An arginine flanked by glutamates sits on a strand of the bacterial protein PhnA, our target, so a binder meets both kinds of charge side by side. Every structure and binding effect here is computed, not measured, and may be mistaken.

The target sequence: MVVKDSNGNQLNDGDSVSVIKDLSPKGAPTIKRGTKVKIRLTDNEEEVEGKVNGSMMVLRVEFLKKL

The starting design, an 87-residue minibinder: MSFEEYRELMMERKIAALFEFKRIADAGDEKGAIELLMNHLREAAKISRKAMKESSDPAEVLAFHLSNEKNAIKLAKRYLKELRENQ

A model of the two together, with the target as the first chain:
């Protein structure tokens, strides 16, 4: 399984990404465009996890850019 | 509902459920967090069964459902393990 960011670049555990647009997950605070997140992989190629403002969040890779 | 709309719905539901799961677990109510996840799984199954009935390819709906919800369970378990390790 290969996980790729919004530009097709491969993502791995420990990579840093930036959020490419504001994200408003239901029940959670808005994640602002440009927020930097250190990620770890899940078993789903369309998602990663990362800590955002103290909370471990699931993030869709289509909204992420590898730094 | 198209398969793409179904996928989007189920991923967004999972993300929201996991956020609530973690919030409840952080408050010290592990039993309540597990109950929330169980309710999520029951509702996800209902939505997926309906989507399979409406789909020209029920197998792809089933495959996505299983993958998505197994991932939800894995991430919830990983979080509880980490929470216990940090307390």
């Amino acid at each position: 399984m290969v996980v790729k960011d919004s530009n097709g670049n491969q993502l791995n555990d420990g990579d840093s990404v930036s959020v490419i647009k504001d994200l408003s997950p239901k029940g959670a605070p808005t994640i602002k465009r440009g927020t930097k997140v250190k990620i770890r992989l899940t078993d789903n190629e369309e998602e990663v996890e990362g800590k955002v403002n103290g909370s471990m969040m699931v993030l869709r890779v289509e909204f992420l850019k590898k730094l | 509902m198209s398969f793409e709309e179904y996928r989007e719905l189920m991923m967004e539901r999972k993300i929201a459920a996991l956020f609530e799961f973690k919030r409840i677990a952080d408050a010290g109510d592990e039993k309540g967090a597990i109950e929330l996840l169980m309710n999520h799984l029951r509702e996800a199954a209902k939505i997926s069964r309906k989507a399979m009935k409406e789909s020209s390819d029920p197998a792809e709906v089933l495959a996505f459902h299983l993958s998505n919800e197994k991932n939800a369970i894995k991430l919830a378990k990983r979080y509880l393990k980490e929470l216990r390790e940090n307390q």

The binder's first helix runs past that arginine, target Arg60, and on to target Met56 and Met57. Its third helix lies against target Arg40 through Asp43. All edits are to the binder.

The first trial is Arg7Lys, and the predicted change in binding is a decrease. In the first helix, binder Arg7 forms a salt bridge with target Glu46, whereas the lysine variant cannot be placed reliably. Lysine keeps the charge, so arginine's longer reach or broader hydrogen-bonding tip may matter.

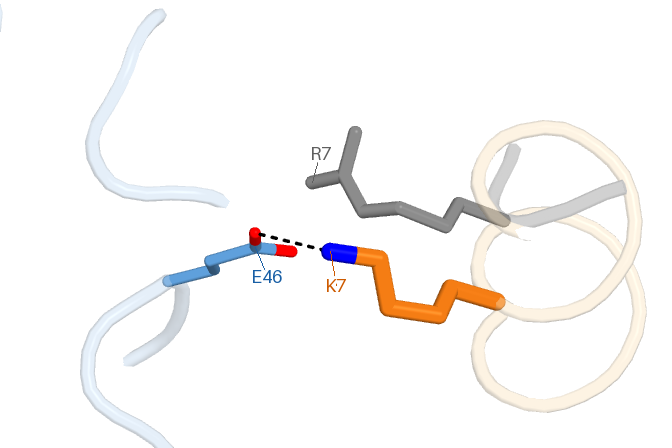
Arg7Lys beside target Glu46, with the old side chain gray, the new one orange and the target blue. Throughout, dashed lines are the polar contacts of just the one model drawn; a bond that most other predictions lack is treated as absent in the text.

With the starting design still the baseline, combining Arg7Val, Phe19Met, Lys22His and Leu75Ser lowers predicted affinity. Besides removing Arg7, this replaces the ring lying against target Gly27 to Pro29, Ser55 and Met57, the lysine holding target Glu49 and Met56, and the leucine resting on target Thr42 and Glu49. No dependable arrangement emerges, and no single edit can be blamed.

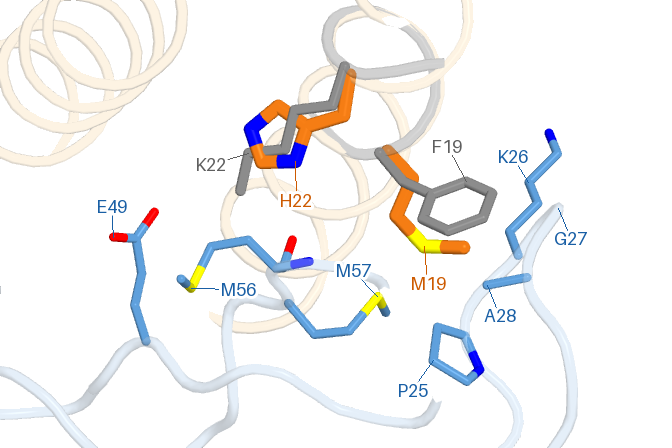
Phe19Met and Lys22His, overlaid on the earlier pose, near target Pro25 to Ala28, Glu49, Met56 and Met57.

If you make Lys14Leu, modelled binding stays about the same. Binder Lys14, in the first helix, pairs with target Glu47, while leucine finds no lasting partner. The binder also docks differently, so we cannot conclude that the salt bridge is dispensable in the original arrangement. The edit is not kept.

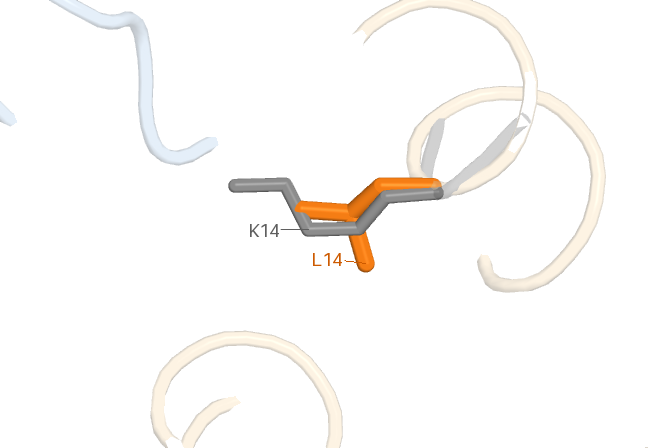
Lys14Leu, with the old binder overlaid on the new pose.

The Tyr79Phe variant, compared with the starting design, is predicted to bind worse. Binder Tyr79, in the third helix, only grazes target Met56, yet removing its hydroxyl leaves the docking uncertain. That faint contact does not explain the loss.

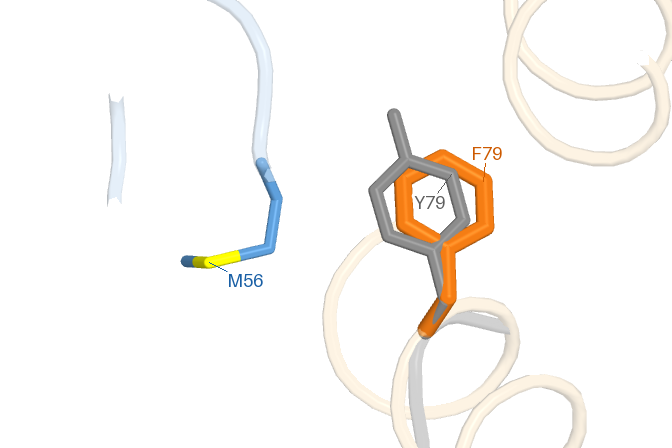
Tyr79Phe, overlaid on the earlier pose, beside target Met56.

The Asp57Ser variant's computed grip is tighter than before, making it the best design so far. This binder position lies in a loop, where neither side chain keeps contact with the target. The contacts offer no reason for the gain, but Ser57 is carried forward.

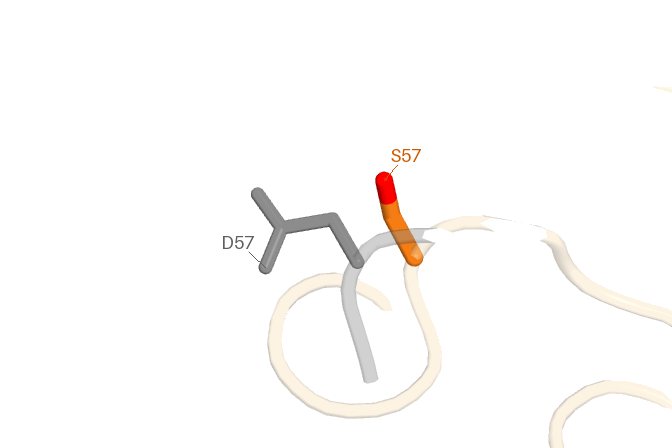
A close view of Asp57Ser in the binder.

Next comes Phe19Asn, and predicted binding worsens. In the best design so far, the binder's ring covers target Gly27, Ala28 and Met57. Asparagine stays against Met57 and adds a hydrogen bond to the backbone of target Val58, but gives up the loop. The new bond apparently does not repay the lost packing.

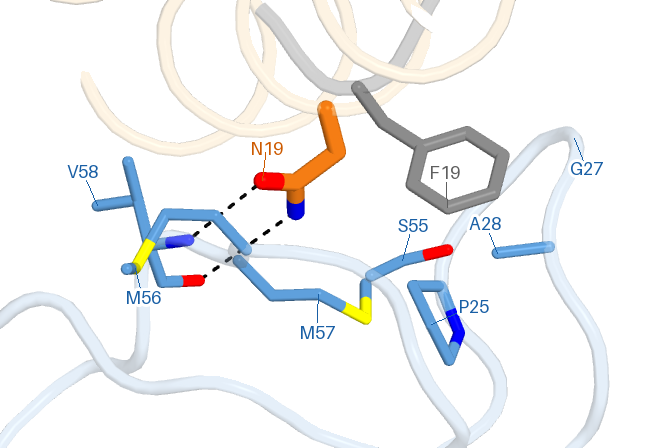
Phe19Asn among target Pro25, Gly27, Ala28 and Ser55 to Val58.

For Glu8Arg, the expected effect is a drop in binding. Binder Glu8, in the first helix, forms a salt bridge with target Arg60 but also sits near the negative target Glu62. Arginine merely brushes Arg60 and makes no bridge to Glu62, suggesting that the original attraction outweighs the repulsion.

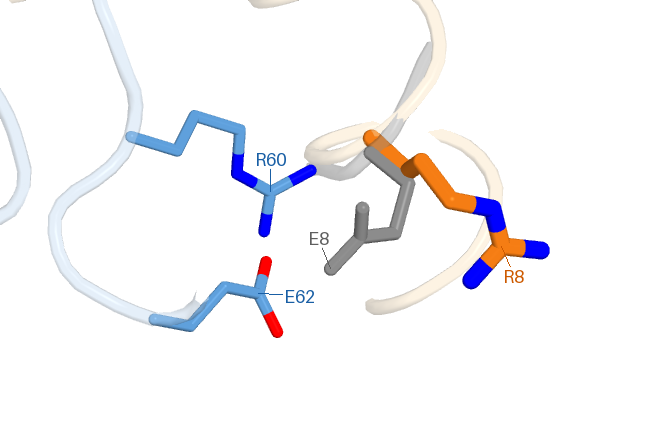
Glu8Arg with target Arg60 and Glu62.

Relative to the best design so far, Arg7Glu sharply lowers predicted affinity. The binder's partner for target Glu46 becomes an acid itself, and the complex has no convincing arrangement. Repulsion probably replaces attraction.

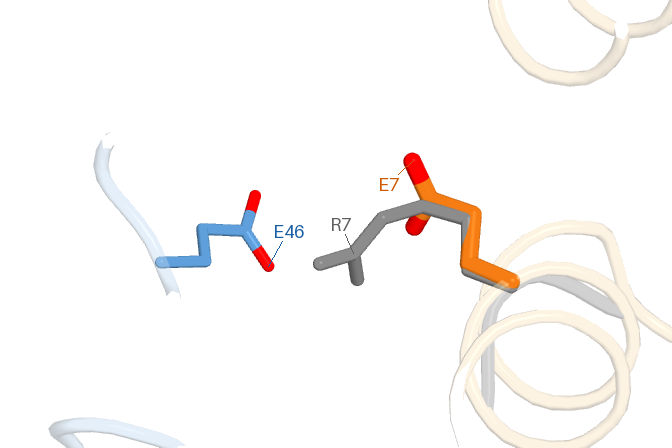
Arg7Glu, superimposed on the earlier pose, beside target Glu46.

If you make Arg78His, computed binding falls steeply. From the third helix, binder Arg78 bridges to target Glu49, hydrogen-bonds to the backbone of target Leu41, and lies against target Arg40 despite their shared charge. The variant cannot be docked with confidence. Histidine, shorter and mostly neutral, is unlikely to do all these jobs.

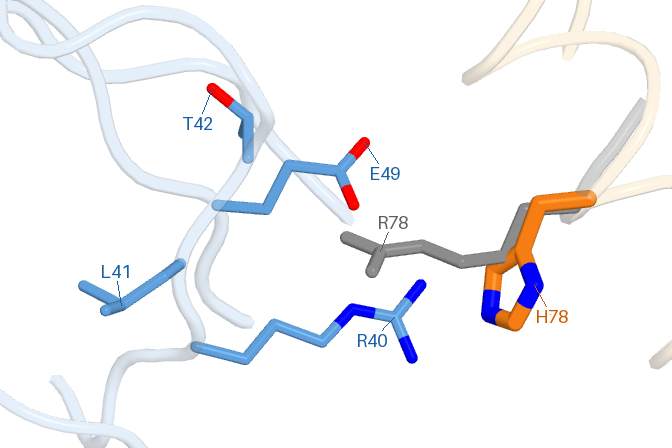
Arg78His, superimposed on the earlier pose, with target Arg40, Leu41, Thr42 and Glu49.

Set against the best design so far, Arg7Ile is predicted to bind far worse. Isoleucine cannot form the salt bridge to target Glu46, and the binder's placement is again unresolved. With lysine and glutamate also losing, both charge and shape seem to count here.

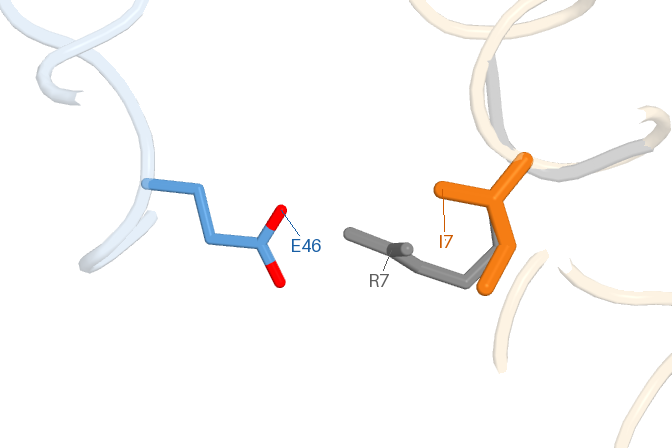
Arg7Ile, overlaid on the earlier pose, near target Glu46.

The Met11Arg variant's modelled hold is tighter, and the edit is kept. In the first helix, methionine rests against target Glu46, Glu47 and Arg60. Arginine still lies along Arg60, despite the like charge, and forms a salt bridge with Glu46, which plausibly suits this charged patch better. Elsewhere, binder Asn71 gains a hydrogen bond to target Asp43, while binder Arg7 and Glu12 lose their bridges to target Glu46 and Arg60, respectively.

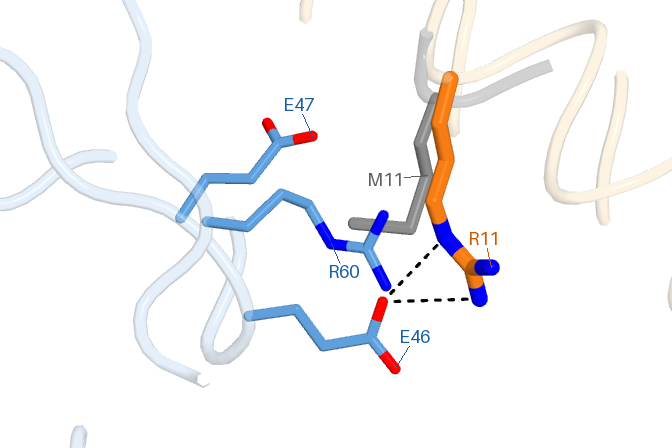
Met11Arg among target Glu46, Glu47 and Arg60.

Turning to Lys14Arg, predicted binding worsens greatly. The binder's lysine pairs with target Glu47, but the arginine variant has no trustworthy placement. Its bulkier tip may fit poorly near the new binder Arg11, though the contacts do not establish why it fares worse than leucine did earlier.

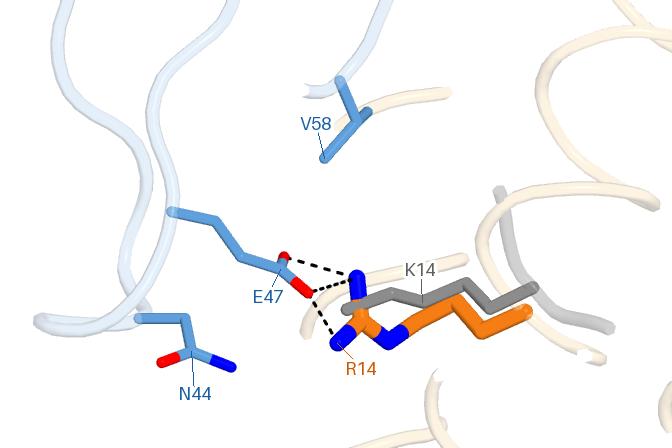
Lys14Arg with target Asn44, Glu47 and Val58.

For Leu18Gly, Phe19Gly, Lys22Gln and Leu75Glu together, the computed change is a large decrease in binding. The edits remove a light touch on target Val58, the ring against the target loop and a charged partner for target Glu49, while putting an acid near that glutamate. Adjacent glycines may also loosen the first helix. The docking is uncertain, and these possible causes cannot be separated.

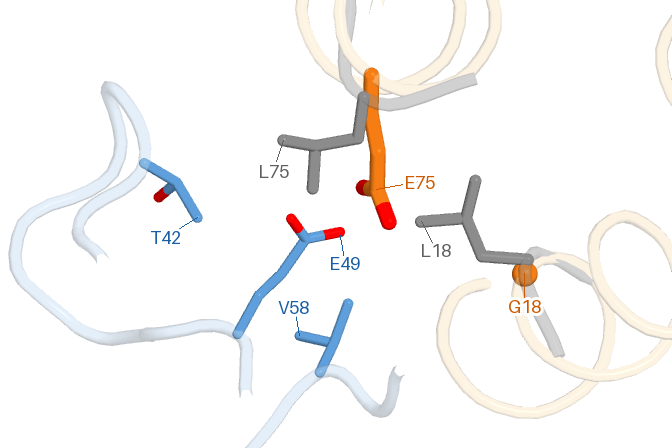
Leu75Glu and Leu18Gly, overlaid on the earlier pose, with target Thr42, Glu49 and Val58.

Taking the best design so far as the baseline, Phe19Tyr raises predicted affinity and is carried forward. Both rings lie against target Gly27, Ala28, Pro29 and Met57. The hydroxyl may suit a partly exposed site, but no new contact accounts for the gain.

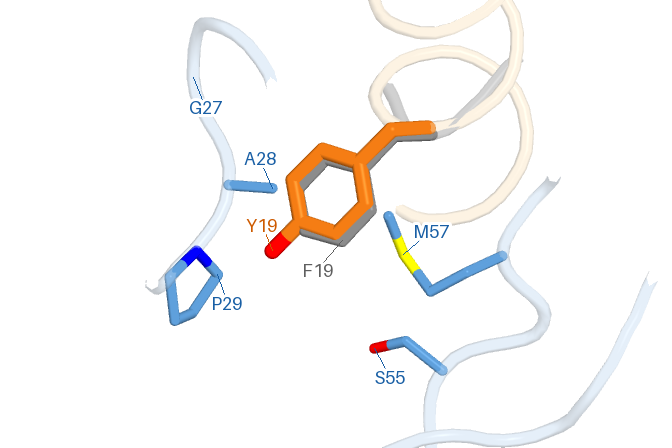
Phe19Tyr beside target Gly27 to Pro29, Ser55 and Met57.

If you now make Tyr19Asn, expected binding goes down a long way. Asparagine touches target Met57 and Val58 and bonds to the Val58 backbone, but again abandons the loop. Binder Glu12, Ile15 and Leu18 gain packing. Meanwhile binder Ala16 leaves target Lys26, binder Lys22 loses its bond to the target Met56 backbone, and binder Leu75 leaves target Glu49. The exchange appears to cost more than it returns.

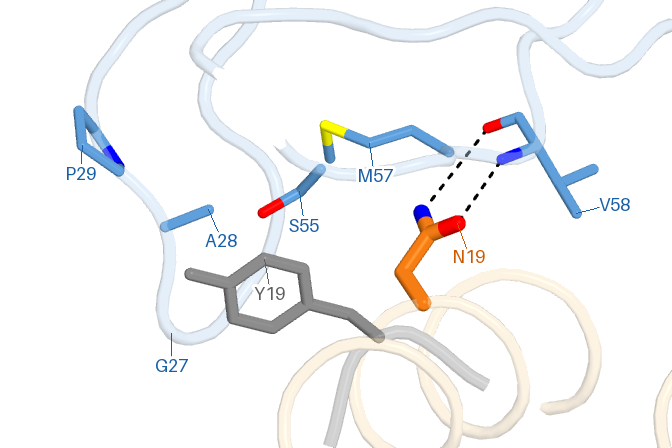
Tyr19Asn near target Gly27 to Pro29, Ser55, Met57 and Val58.

A variant combining Tyr19Asn, Lys22Tyr, Asp26Glu and Glu60Lys is compared with the best design so far, and its predicted binding is better. Binder Asn19 again trades the loop for the target Val58 backbone. Binder Tyr22 replaces the salt bridge to target Glu49 with a hydrogen bond and stays against target Met56, though without lysine's backbone bond. Binder Glu26 reaches target Ser55 and the Met56 backbone, hydrogen-bonding to both, where the shorter aspartate had no lasting contact. Binder position 60, in the third helix, has no steady partner before or after.

Elsewhere, binder Arg7 regains its bridge to target Glu46 and binder Arg11 and Ile15 add packing, while binder Asn71 and Leu75 release target Asp43 and Glu49, respectively. Since Asn19 loses on its own, its companions presumably compensate for it or change its setting, but none can be credited individually. All four edits are kept.

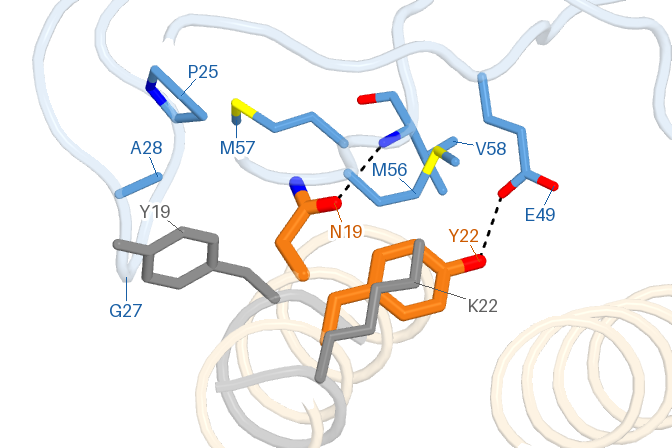
Tyr19Asn and Lys22Tyr with target Pro25, Gly27, Ala28, Glu49 and Met56 to Val58.

This is the best design overall, carrying Met11Arg, Phe19Asn, Lys22Tyr, Asp26Glu, Asp57Ser and Glu60Lys. It is predicted to bind far better than the start, with a confidently modelled interface.

Its sequence: MSFEEYRELMRERKIAALNEFYRIAEAGDEKGAIELLMNHLREAAKISRKAMKESSSPAKVLAFHLSNEKNAIKLAKRYLKELRENQ

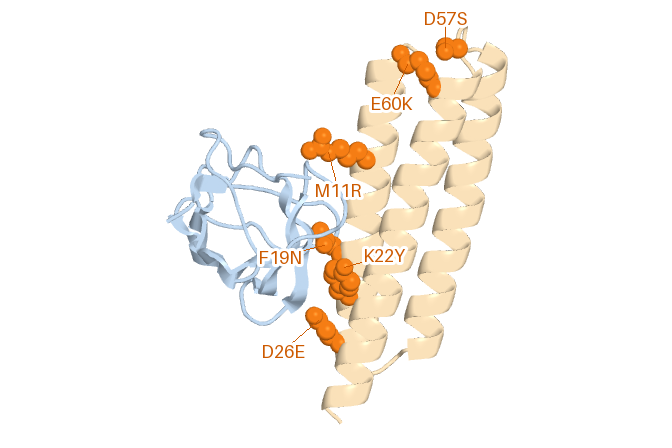
The whole final complex, with the target pale blue, the binder pale orange and side chains changed from the start as orange spheres.

The predictions favor a binder that matches this target's alternating charges. On the first helix, that means arginines at 7 and 11 and lysine at 14 facing target Glu46, Glu47 and Glu62, with glutamates at 8 and 12 facing target Arg60. On the third, Lys74, Arg78 and Glu82 pair with target Asp43, Glu49 and Arg40, respectively. Nonpolar packing comes from binder Ile15 and Leu18 on target Val58, binder Leu75 on target Thr42, and binder Tyr79 on target Met56.

At binder position 19, they favor either an aromatic ring against the target loop, preferably tyrosine, or asparagine within the combination that brings Tyr22 and Glu26 to the target strand. They disfavor installing Asn19 alone, reversing the charge at 7 or 8, and replacing Arg7 with isoleucine or Arg78 with histidine. They also warn against swaps that merely look conservative: Arg7Lys, Lys14Arg and Tyr79Phe.